The starting design is a 123-residue nanobody (VHH) modelled against a bacterial thiamine diphosphokinase.

Target: MSNVDGIKKQYKFLKNALIVCNGNPPPKDLLYQLWEKTTYHVAADGGANILAKNKYMPDAVVGDFDSLTSKTRDKMPNSKFLHIPEQDTNDADKAVRHCLELGFKEIHLLSADGGRQDQFLSGLEILFKYSEYARLISWTQIERMEFINRNWKEKIKPGTILSILPIFGAAEGIVTKGLKYELNNQNLIPGKIPSGVSNLVVSNHVSVNIKKGKLLLLVQHEAL

Starting design: EVQLLESGGGEVQPGGSLRLSCAASGFTFSDYAMSWYRQAPGKQREWVSVISRLGSIVYAESVKGRFTISRDNAKNTLYLQMSSLRAEDTAVYYCVRPFISSVSTNLENKDYWGQGTLVTVKP

The predicted pose of the binder on its target:
């Protein structure tokens, strides 16, 4: 059982949230699917411009508002504008903290990846930093990403490309099921062991059990 | 030291009203979202409502339209006005400060919980 699953069992809580960031615009079908799947919608600063362009109105817009246009603000009369001018964190971090303080335990992020590599790496840090408190899933144009620990399992269509990577530290005692290249009580260590990049799902169910540490899970999705 | 003290619980007839209060100290109250949770006998704790530091409010579906959460930052006090009470609302009600704030980078180990106040709605 992952830490997030244990949290869900302790509480009846708010369903799930979507944060739209100011990175690469998402595929329209992916935005629609995640919008309909989630019950609380947040824009991280300039992510509100993306939502306005696609005619969505979030529940909240969070950030310092440096990237927000007046046209966008005019299209969002019922949205709450939560100004956080602090400069130690980016707007995606502020939006995640907003959702966490409200009690959300499953948070989806769109457009947290940009053309800039520093934005992508910052987004990975945010997923890692808050993974102990909620399930955070970041969606790019071709993959979804989340950090997993302990026991993870999911139904995934065979033929799907899946990667598990020890980005921010070693993961120990890993056992996998449902993948072409299985791990059986083995470790993944940053910089030392061949990566878990481009593994293949070969069963209807995939599981990853981890004795210690966290892995970045990347799963190819079909929104292209 | 974070302290949360609930009051205002008691016995009430179905359809009645109560107002719960939570006096907060040991932290900057205005920096945090605040929540009400409840726990009926033999059941899991369940979320009731949350109010953000800037006044955004979300309610559990089971209480929407009957309960009103509010806060007074000058008095460091959280409120829950309950009306149209039902037997199913019988529970211990807890004031909760979350482990995190949108305006702080500090990560704490846990949410902070008050001791609770009992609300009994007679059958």
């Amino acid at each position: 059982m992952s830490n997030v699953d244990g949290i869900k069992k302790q509480y009846k809580f708010l369903k799930n949230a979507l944060i739209v960031c100011n990175g690469n615009p998402p595929p329209k079908d992916l935005l629609y699917q995640l919008w309909e799947k989630t019950t609380y919608h947040v824009a991280a600063d300039g992510g509100a411009n993306i939502l306005a362009k696609n005619k969505y109105m979030p529940d909240a817009v969070v950030g310092d508002f440096d990237s927000l246009t007046s046209k966008t603000r005019d299209k969002m009369p019922n949205s709450k504008f939560l100004h956080i001018p602090e400069q130690d964190t980016n707007d995606a971090d502020k939006a995640v903290r907003h959702c966490l303080e409200l009690g959300f335990k499953e948070i989806h992020l769109l457009s947290a990846d940009g053309g800039r590599q520093d934005q992508f790496l910052s987004g990975l840090e945010i997923l890692f930093k808050y993974s102990e408190y909620a399930r955070l899933i970041s969606w790019t144009q071709i993959e979804r990403m989340e950090f997993i620990n302990r026991n993870w399992k999911e139904k995934i269509k065979p033929g799907t490309i899946l990667s598990i990577l020890p980005i921010f530290g070693a993961a120990e005692g890993i056992v996998t099921k449902g993948l072409k290249y299985e791990l059986n009580n083995q470790n993944l260590i940053p910089g030392k062991i061949p990566s878990g990049v481009s593994n293949l799902v070969v069963s209807n169910h995939v599981s990853v059990n981890i004795k210690k540490g966290k892995l970045l899970l990347l799963v190819q999705h079909e929104a292209l | 030291e974070v302290q949360l003290l609930e009051s205002g619980g008691g016995e009430v007839q179905p359809g009645g009203s109560l107002r719960l209060s939570c006096a907060a100290s040991g932290f900057t109250f205005s920096d945090y979202a605040m929540s009400w949770y409840r726990q009926a006998p033999g059941k899991q704790r369940e979320w009731v409502s949350v109010i953000s530091r800037l006044g955004s409010i979300v309610y559990a579906e089971s209480v929407k339209g009957r309960f009103t959460i509010s806060r007074d930052n000058a008095k460091n006090t959280l409120y829950l006005q309950m009306s149209s009470l039902r037997a199913e609302d019988t529970a211990v009600y807890y004031c909760v400060r979350p482990f995190i704030s949108s305006v702080s980078t500090n990560l704490e180990n846990k949410d902070y919980w008050g001791q609770g106040t009992l609300v009994t709605v007679k059958p």

All structures and binding effects here are predicted by computation, and none has been measured in a laboratory. Residues are numbered sequentially along each chain, not by an antibody scheme.

The binder's CDR3 lies along the target helix carrying Arg97, His98, Leu100 and Glu101, and reaches target Tyr130 and Tyr133. CDR1 also meets Glu101, while CDR2 rests against target Leu82 and Leu102. The framework touches target Tyr11, Lys12 and Leu14. Each round makes one edit to the reference, meaning the best design so far, and is compared with it.

## Round 1: A33N

A33N, in CDR1, comes out far behind in the prediction. Binder Ala33 rests its methyl group against target Glu101, whereas the asparagine variant has no reliable docked structure. A larger, polar side chain may not fit the space.

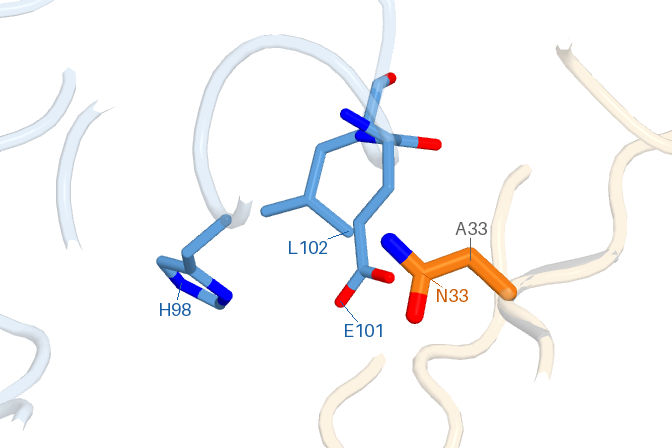
A33N laid onto the earlier design's pose, with the old side chain gray, the new one orange, and target His98, Glu101 and Leu102 blue. Throughout, dashed lines are the polar contacts of just the one model drawn; the text goes by what most predictions agree on, which may be fewer bonds.

## Round 2: T105H

The CDR3 edit T105H is predicted to be harmless, but brings no gain and is not kept. Binder Thr105 only grazes target Thr89. Histidine hydrogen-bonds to target Glu86 and lies against Asp88 and Thr89, while binder Ser101 loses its backbone hydrogen bond to target Arg97. The new polar contacts may only repay the cost of displacing water.

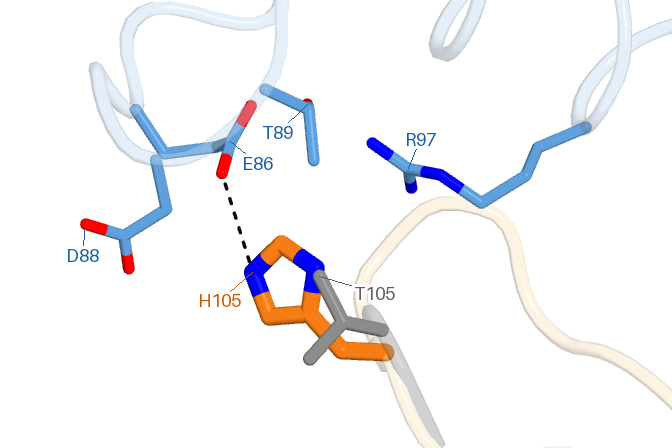
T105H with target Glu86, Asp88, Thr89 and Arg97.

## Round 3: I100N

I100N, also in CDR3, is predicted to be harmful. Binder Ile100 sits against target Arg97, Leu100 and Glu101, and with asparagine the binder cannot be placed confidently. An amide is probably a poor partner for the leucine and the hydrocarbon stems of the two charged residues.

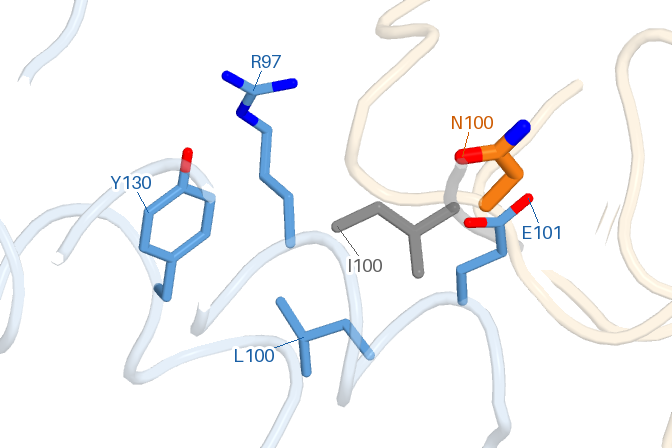
I100N with target Arg97, Leu100, Glu101 and Tyr130.

## Round 4: P98H

With P98H, the design falls behind in the prediction. Binder Pro98, early in CDR3, leans on target Glu101. The variant's placement is uncertain, so contacts cannot explain the loss, though a rigid imidazole ring may be awkward to accommodate here.

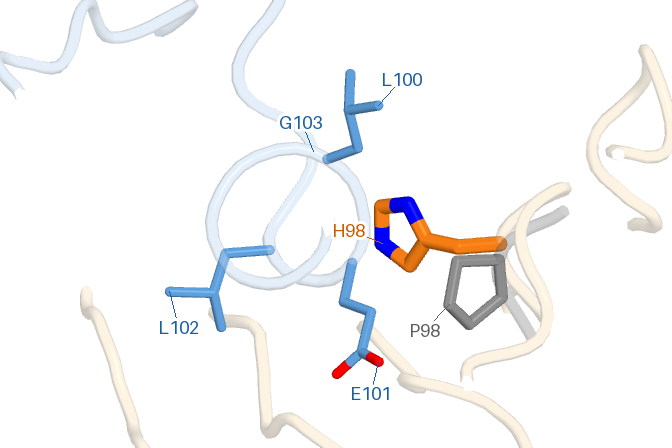
P98H with target Leu100, Glu101, Leu102 and Gly103.

## Round 5: I100K

I100K is predicted to be very harmful. Isoleucine's fit against target Arg97, Leu100 and Glu101 gives way to a complex with no dependable arrangement. As with asparagine, the likely problem is polarity at a nonpolar contact, and a positive charge near Arg97 could add to the penalty.

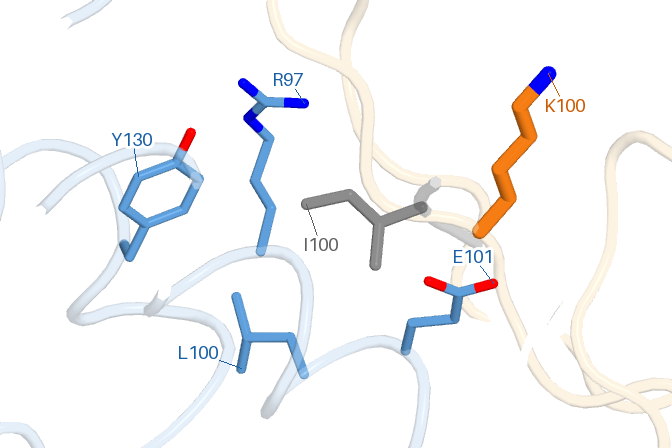
I100K with target Arg97, Leu100, Glu101 and Tyr130.

## Round 6: S56D

S56D, in CDR2, comes out about level in the prediction, so the starting design remains the reference. Binder Ser56 brushes target Lys80 and Leu82. Aspartate settles against Lys80 without forming a salt bridge, which may be why the opposite charges bring no benefit. Binder Ser101 loses its backbone bond to target Arg97.

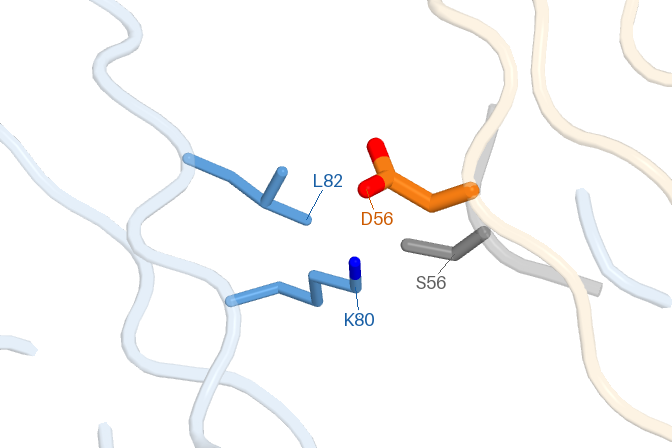
S56D with target Lys80 and Leu82.

## Round 7: S56I

S56I comes out far ahead in the prediction and becomes the reference. Where serine hardly reached the target, isoleucine nestles against Tyr40, Lys80 and Leu82 on its strands. An aromatic ring, a lysine stem and a leucine offer a nonpolar patch, and covering it plausibly explains the gain. Elsewhere, binder Arg45 gains contact with target Tyr11, and binder Ser101 loses its backbone bond to target Arg97.

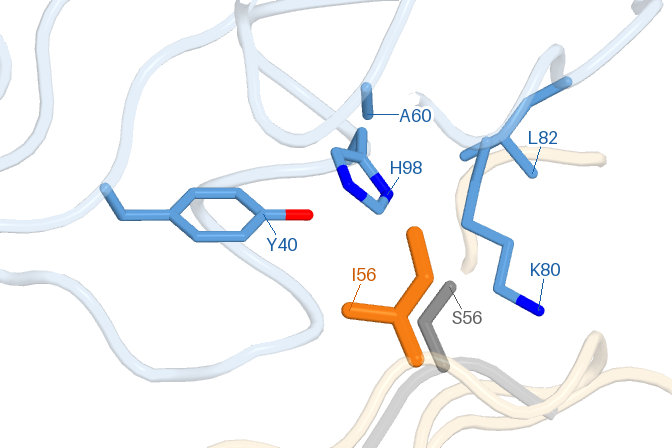
S56I with target Tyr40, Ala60, Lys80, Leu82 and His98.

## Round 8: S102E

The prediction puts S102E behind the reference. In CDR3, binder Ser102 makes backbone hydrogen bonds to target Arg97 and Glu101, touches His98 and forms a further hydrogen bond to Glu101. Glutamate keeps the backbone bonds, reaches target Ile84 and hydrogen-bonds to His98, but puts a negative charge beside Glu101. Trading a hydrogen bond for repulsion probably outweighs the additions.

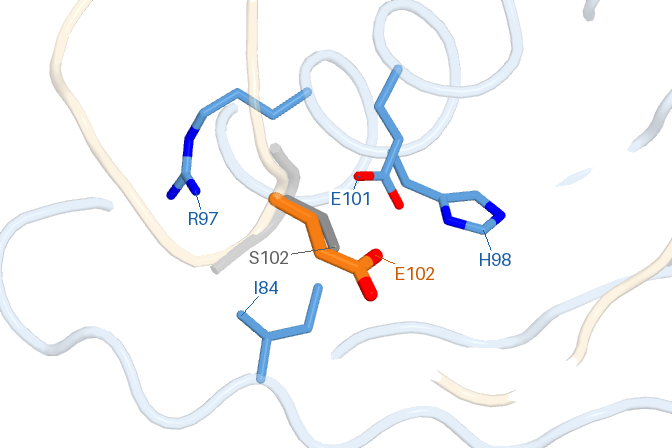
S102E with target Ile84, Arg97, His98 and Glu101.

## Round 9: S101N

S101N, next door in CDR3, is predicted to do considerable harm. In the reference, binder Ser101 only skims target Arg97 and Glu101, and asparagine makes no lasting contact. However, binder Ser102 and Ser104 lose their backbone bonds to Arg97, and binder Ile56 leaves target Tyr40. This suggests that the small serine helps the loop sit properly on the helix.

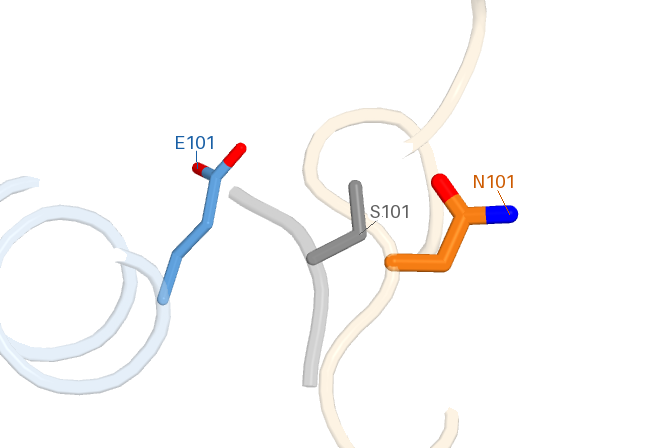
S101N with target Glu101.

## Round 10: A33H

A33H lands far behind in the prediction. Alanine fits against target Glu101, but histidine leaves the binder without a trustworthy placement. Taken with the asparagine result, this points to limited room at this CDR1 position.

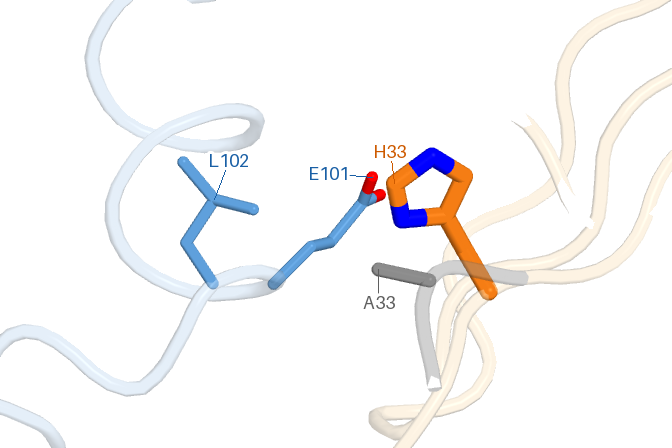
A33H with target Glu101 and Leu102.

## Round 11: R53S

The CDR2 edit R53S is predicted to be helpful and joins S56I in the reference. Binder Arg53 has only glancing contact with target His83 and Ile84, as serine does with target Glu101, but the binder shifts. Its Ile56 now also meets target His98 and Leu102, and its Ser101 regains the backbone bond to target Arg97. In the framework, Arg45 lets go of target Tyr11 and Lys12, and Glu46 of Lys12. Removing the long, charged side chain may let the loops settle better against the helix.

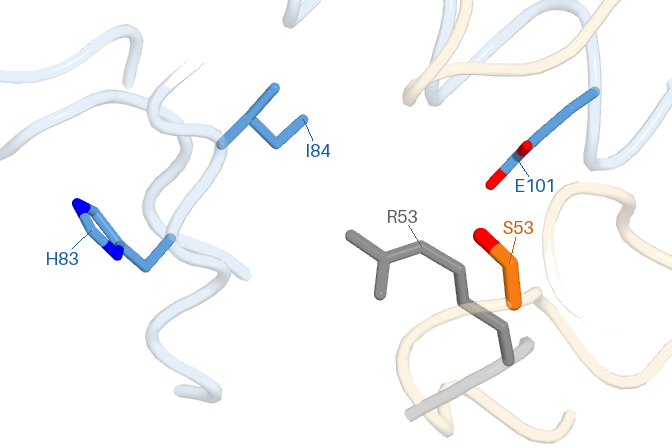
R53S with target His83, Ile84 and Glu101.

## Round 12: F99L

F99L, in CDR3, comes out behind in the prediction. Binder Phe99 spans target Leu100 and Tyr133, while leucine retains only Tyr133. Both side chains are hydrophobic, so the ring's reach and flat face seem to make the difference.

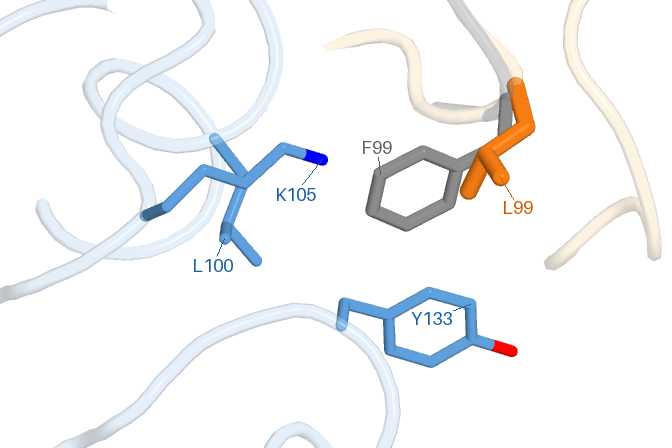
F99L with target Leu100, Lys105 and Tyr133.

## Round 13: N109I

N109I leaves the prediction essentially unchanged and is not carried forward. Asparagine and isoleucine alike make only faint contact with target Tyr133. This CDR3 position appears too peripheral for added hydrophobic surface to count.

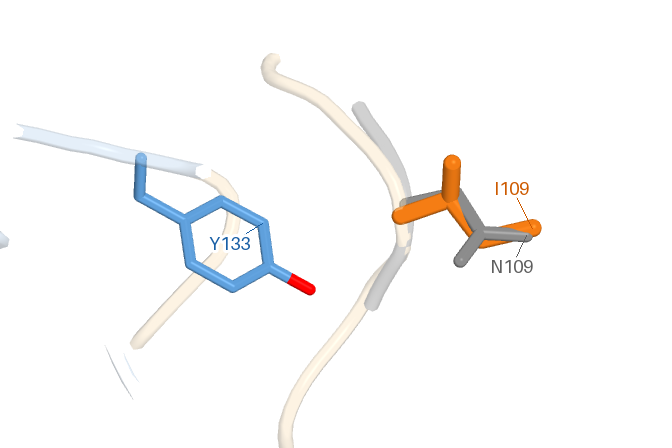
N109I with target Tyr133.

## Round 14: A33N

A33N, now made alongside S56I and R53S, is again predicted to be very harmful. Binder Ala33 still rests on target Glu101, and asparagine again yields no reliable complex. The binder's shift has apparently opened no extra room here.

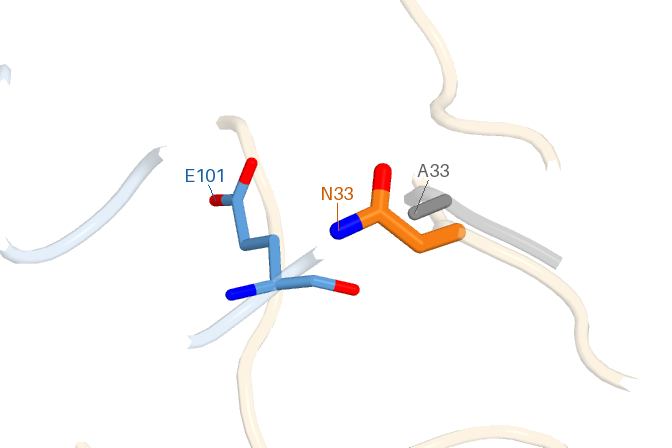
A33N with target Glu101.

## Round 15: P98R

P98R moves the design ahead in the prediction and is kept. Proline's contact with target Glu101 is replaced by hydrogen bonds from arginine to the backbone of target Leu100 and Glu101. Carbonyls near a helix end are often free to accept such bonds, and a long, flexible arginine may reach them where histidine could not. The gain comes although binder Phe99 loses contact with target Leu100, and binder Leu107 with target Tyr130.

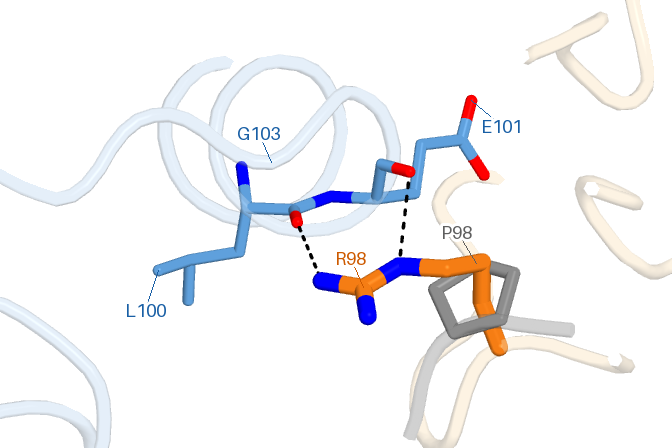
P98R with target Leu100, Glu101 and Gly103.

## Round 16: S52N

S52N, in CDR2, is predicted to be neutral, and the reference stands. Binder Ser52 lightly touches target Glu101 and Leu102. Asparagine presses against both and hydrogen-bonds to target His98 and Glu101. These added contacts bring no predicted advantage, perhaps because the polar groups give up equally good bonds to water.

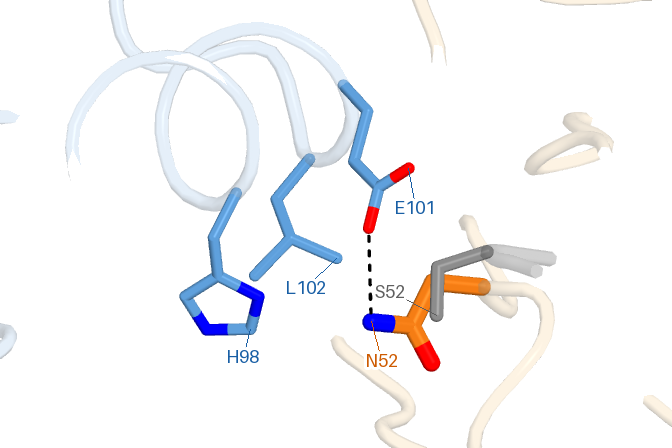
S52N with target His98, Glu101 and Leu102.

## The final design

The best design carries S56I, R53S and P98R, and comes out far ahead of the start in the prediction.

Final design: EVQLLESGGGEVQPGGSLRLSCAASGFTFSDYAMSWYRQAPGKQREWVSVISSLGIIVYAESVKGRFTISRDNAKNTLYLQMSSLRAEDTAVYYCVRRFISSVSTNLENKDYWGQGTLVTVKP

Its interface is confidently modelled and is carried by the CDR loops, which gather around the target helix from Arg97 to Leu102.

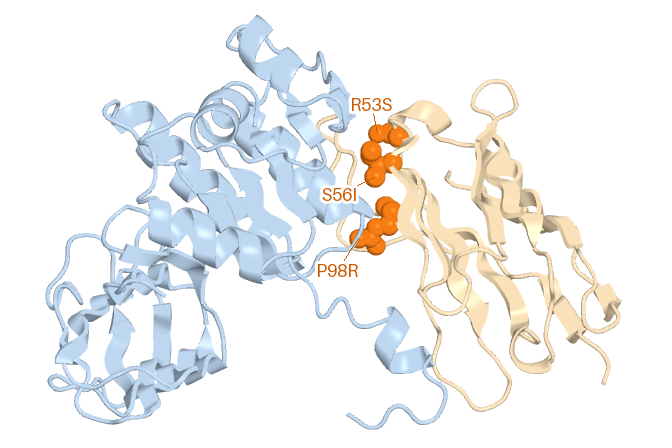
The final complex, with the target pale blue, the binder pale orange, and side chains that differ from the start as orange spheres.

## What this target wants

The predictions favor a binder that hydrogen-bonds to this helix and covers the nonpolar surface on either side. On one side, binder position 56 does best with a hydrophobic side chain such as isoleucine, against target Lys80, Leu82, His98 and Leu102. On the other, binder Ile100 is preferred to polar or charged replacements, and Phe99, beside target Tyr133, to leucine. At binder position 98, they favor arginine, which can donate hydrogen bonds to the target backbone.

Small side chains are favored at several binder positions: alanine at 33, serine at 102 to bond with target Glu101, and serine at 53 and 101, where the benefit seems to lie in how the loops sit. The backbone bonds from binder Ser102 and Ser104 to target Arg97 appear worth preserving.

The predictions argue against larger residues at binder positions 33 and 101, histidine at 98, and a negative charge at 102 beside target Glu101. Extra polar contacts from binder positions 52 and 105, or a hydrophobic residue at 109, bring no predicted gain in binding.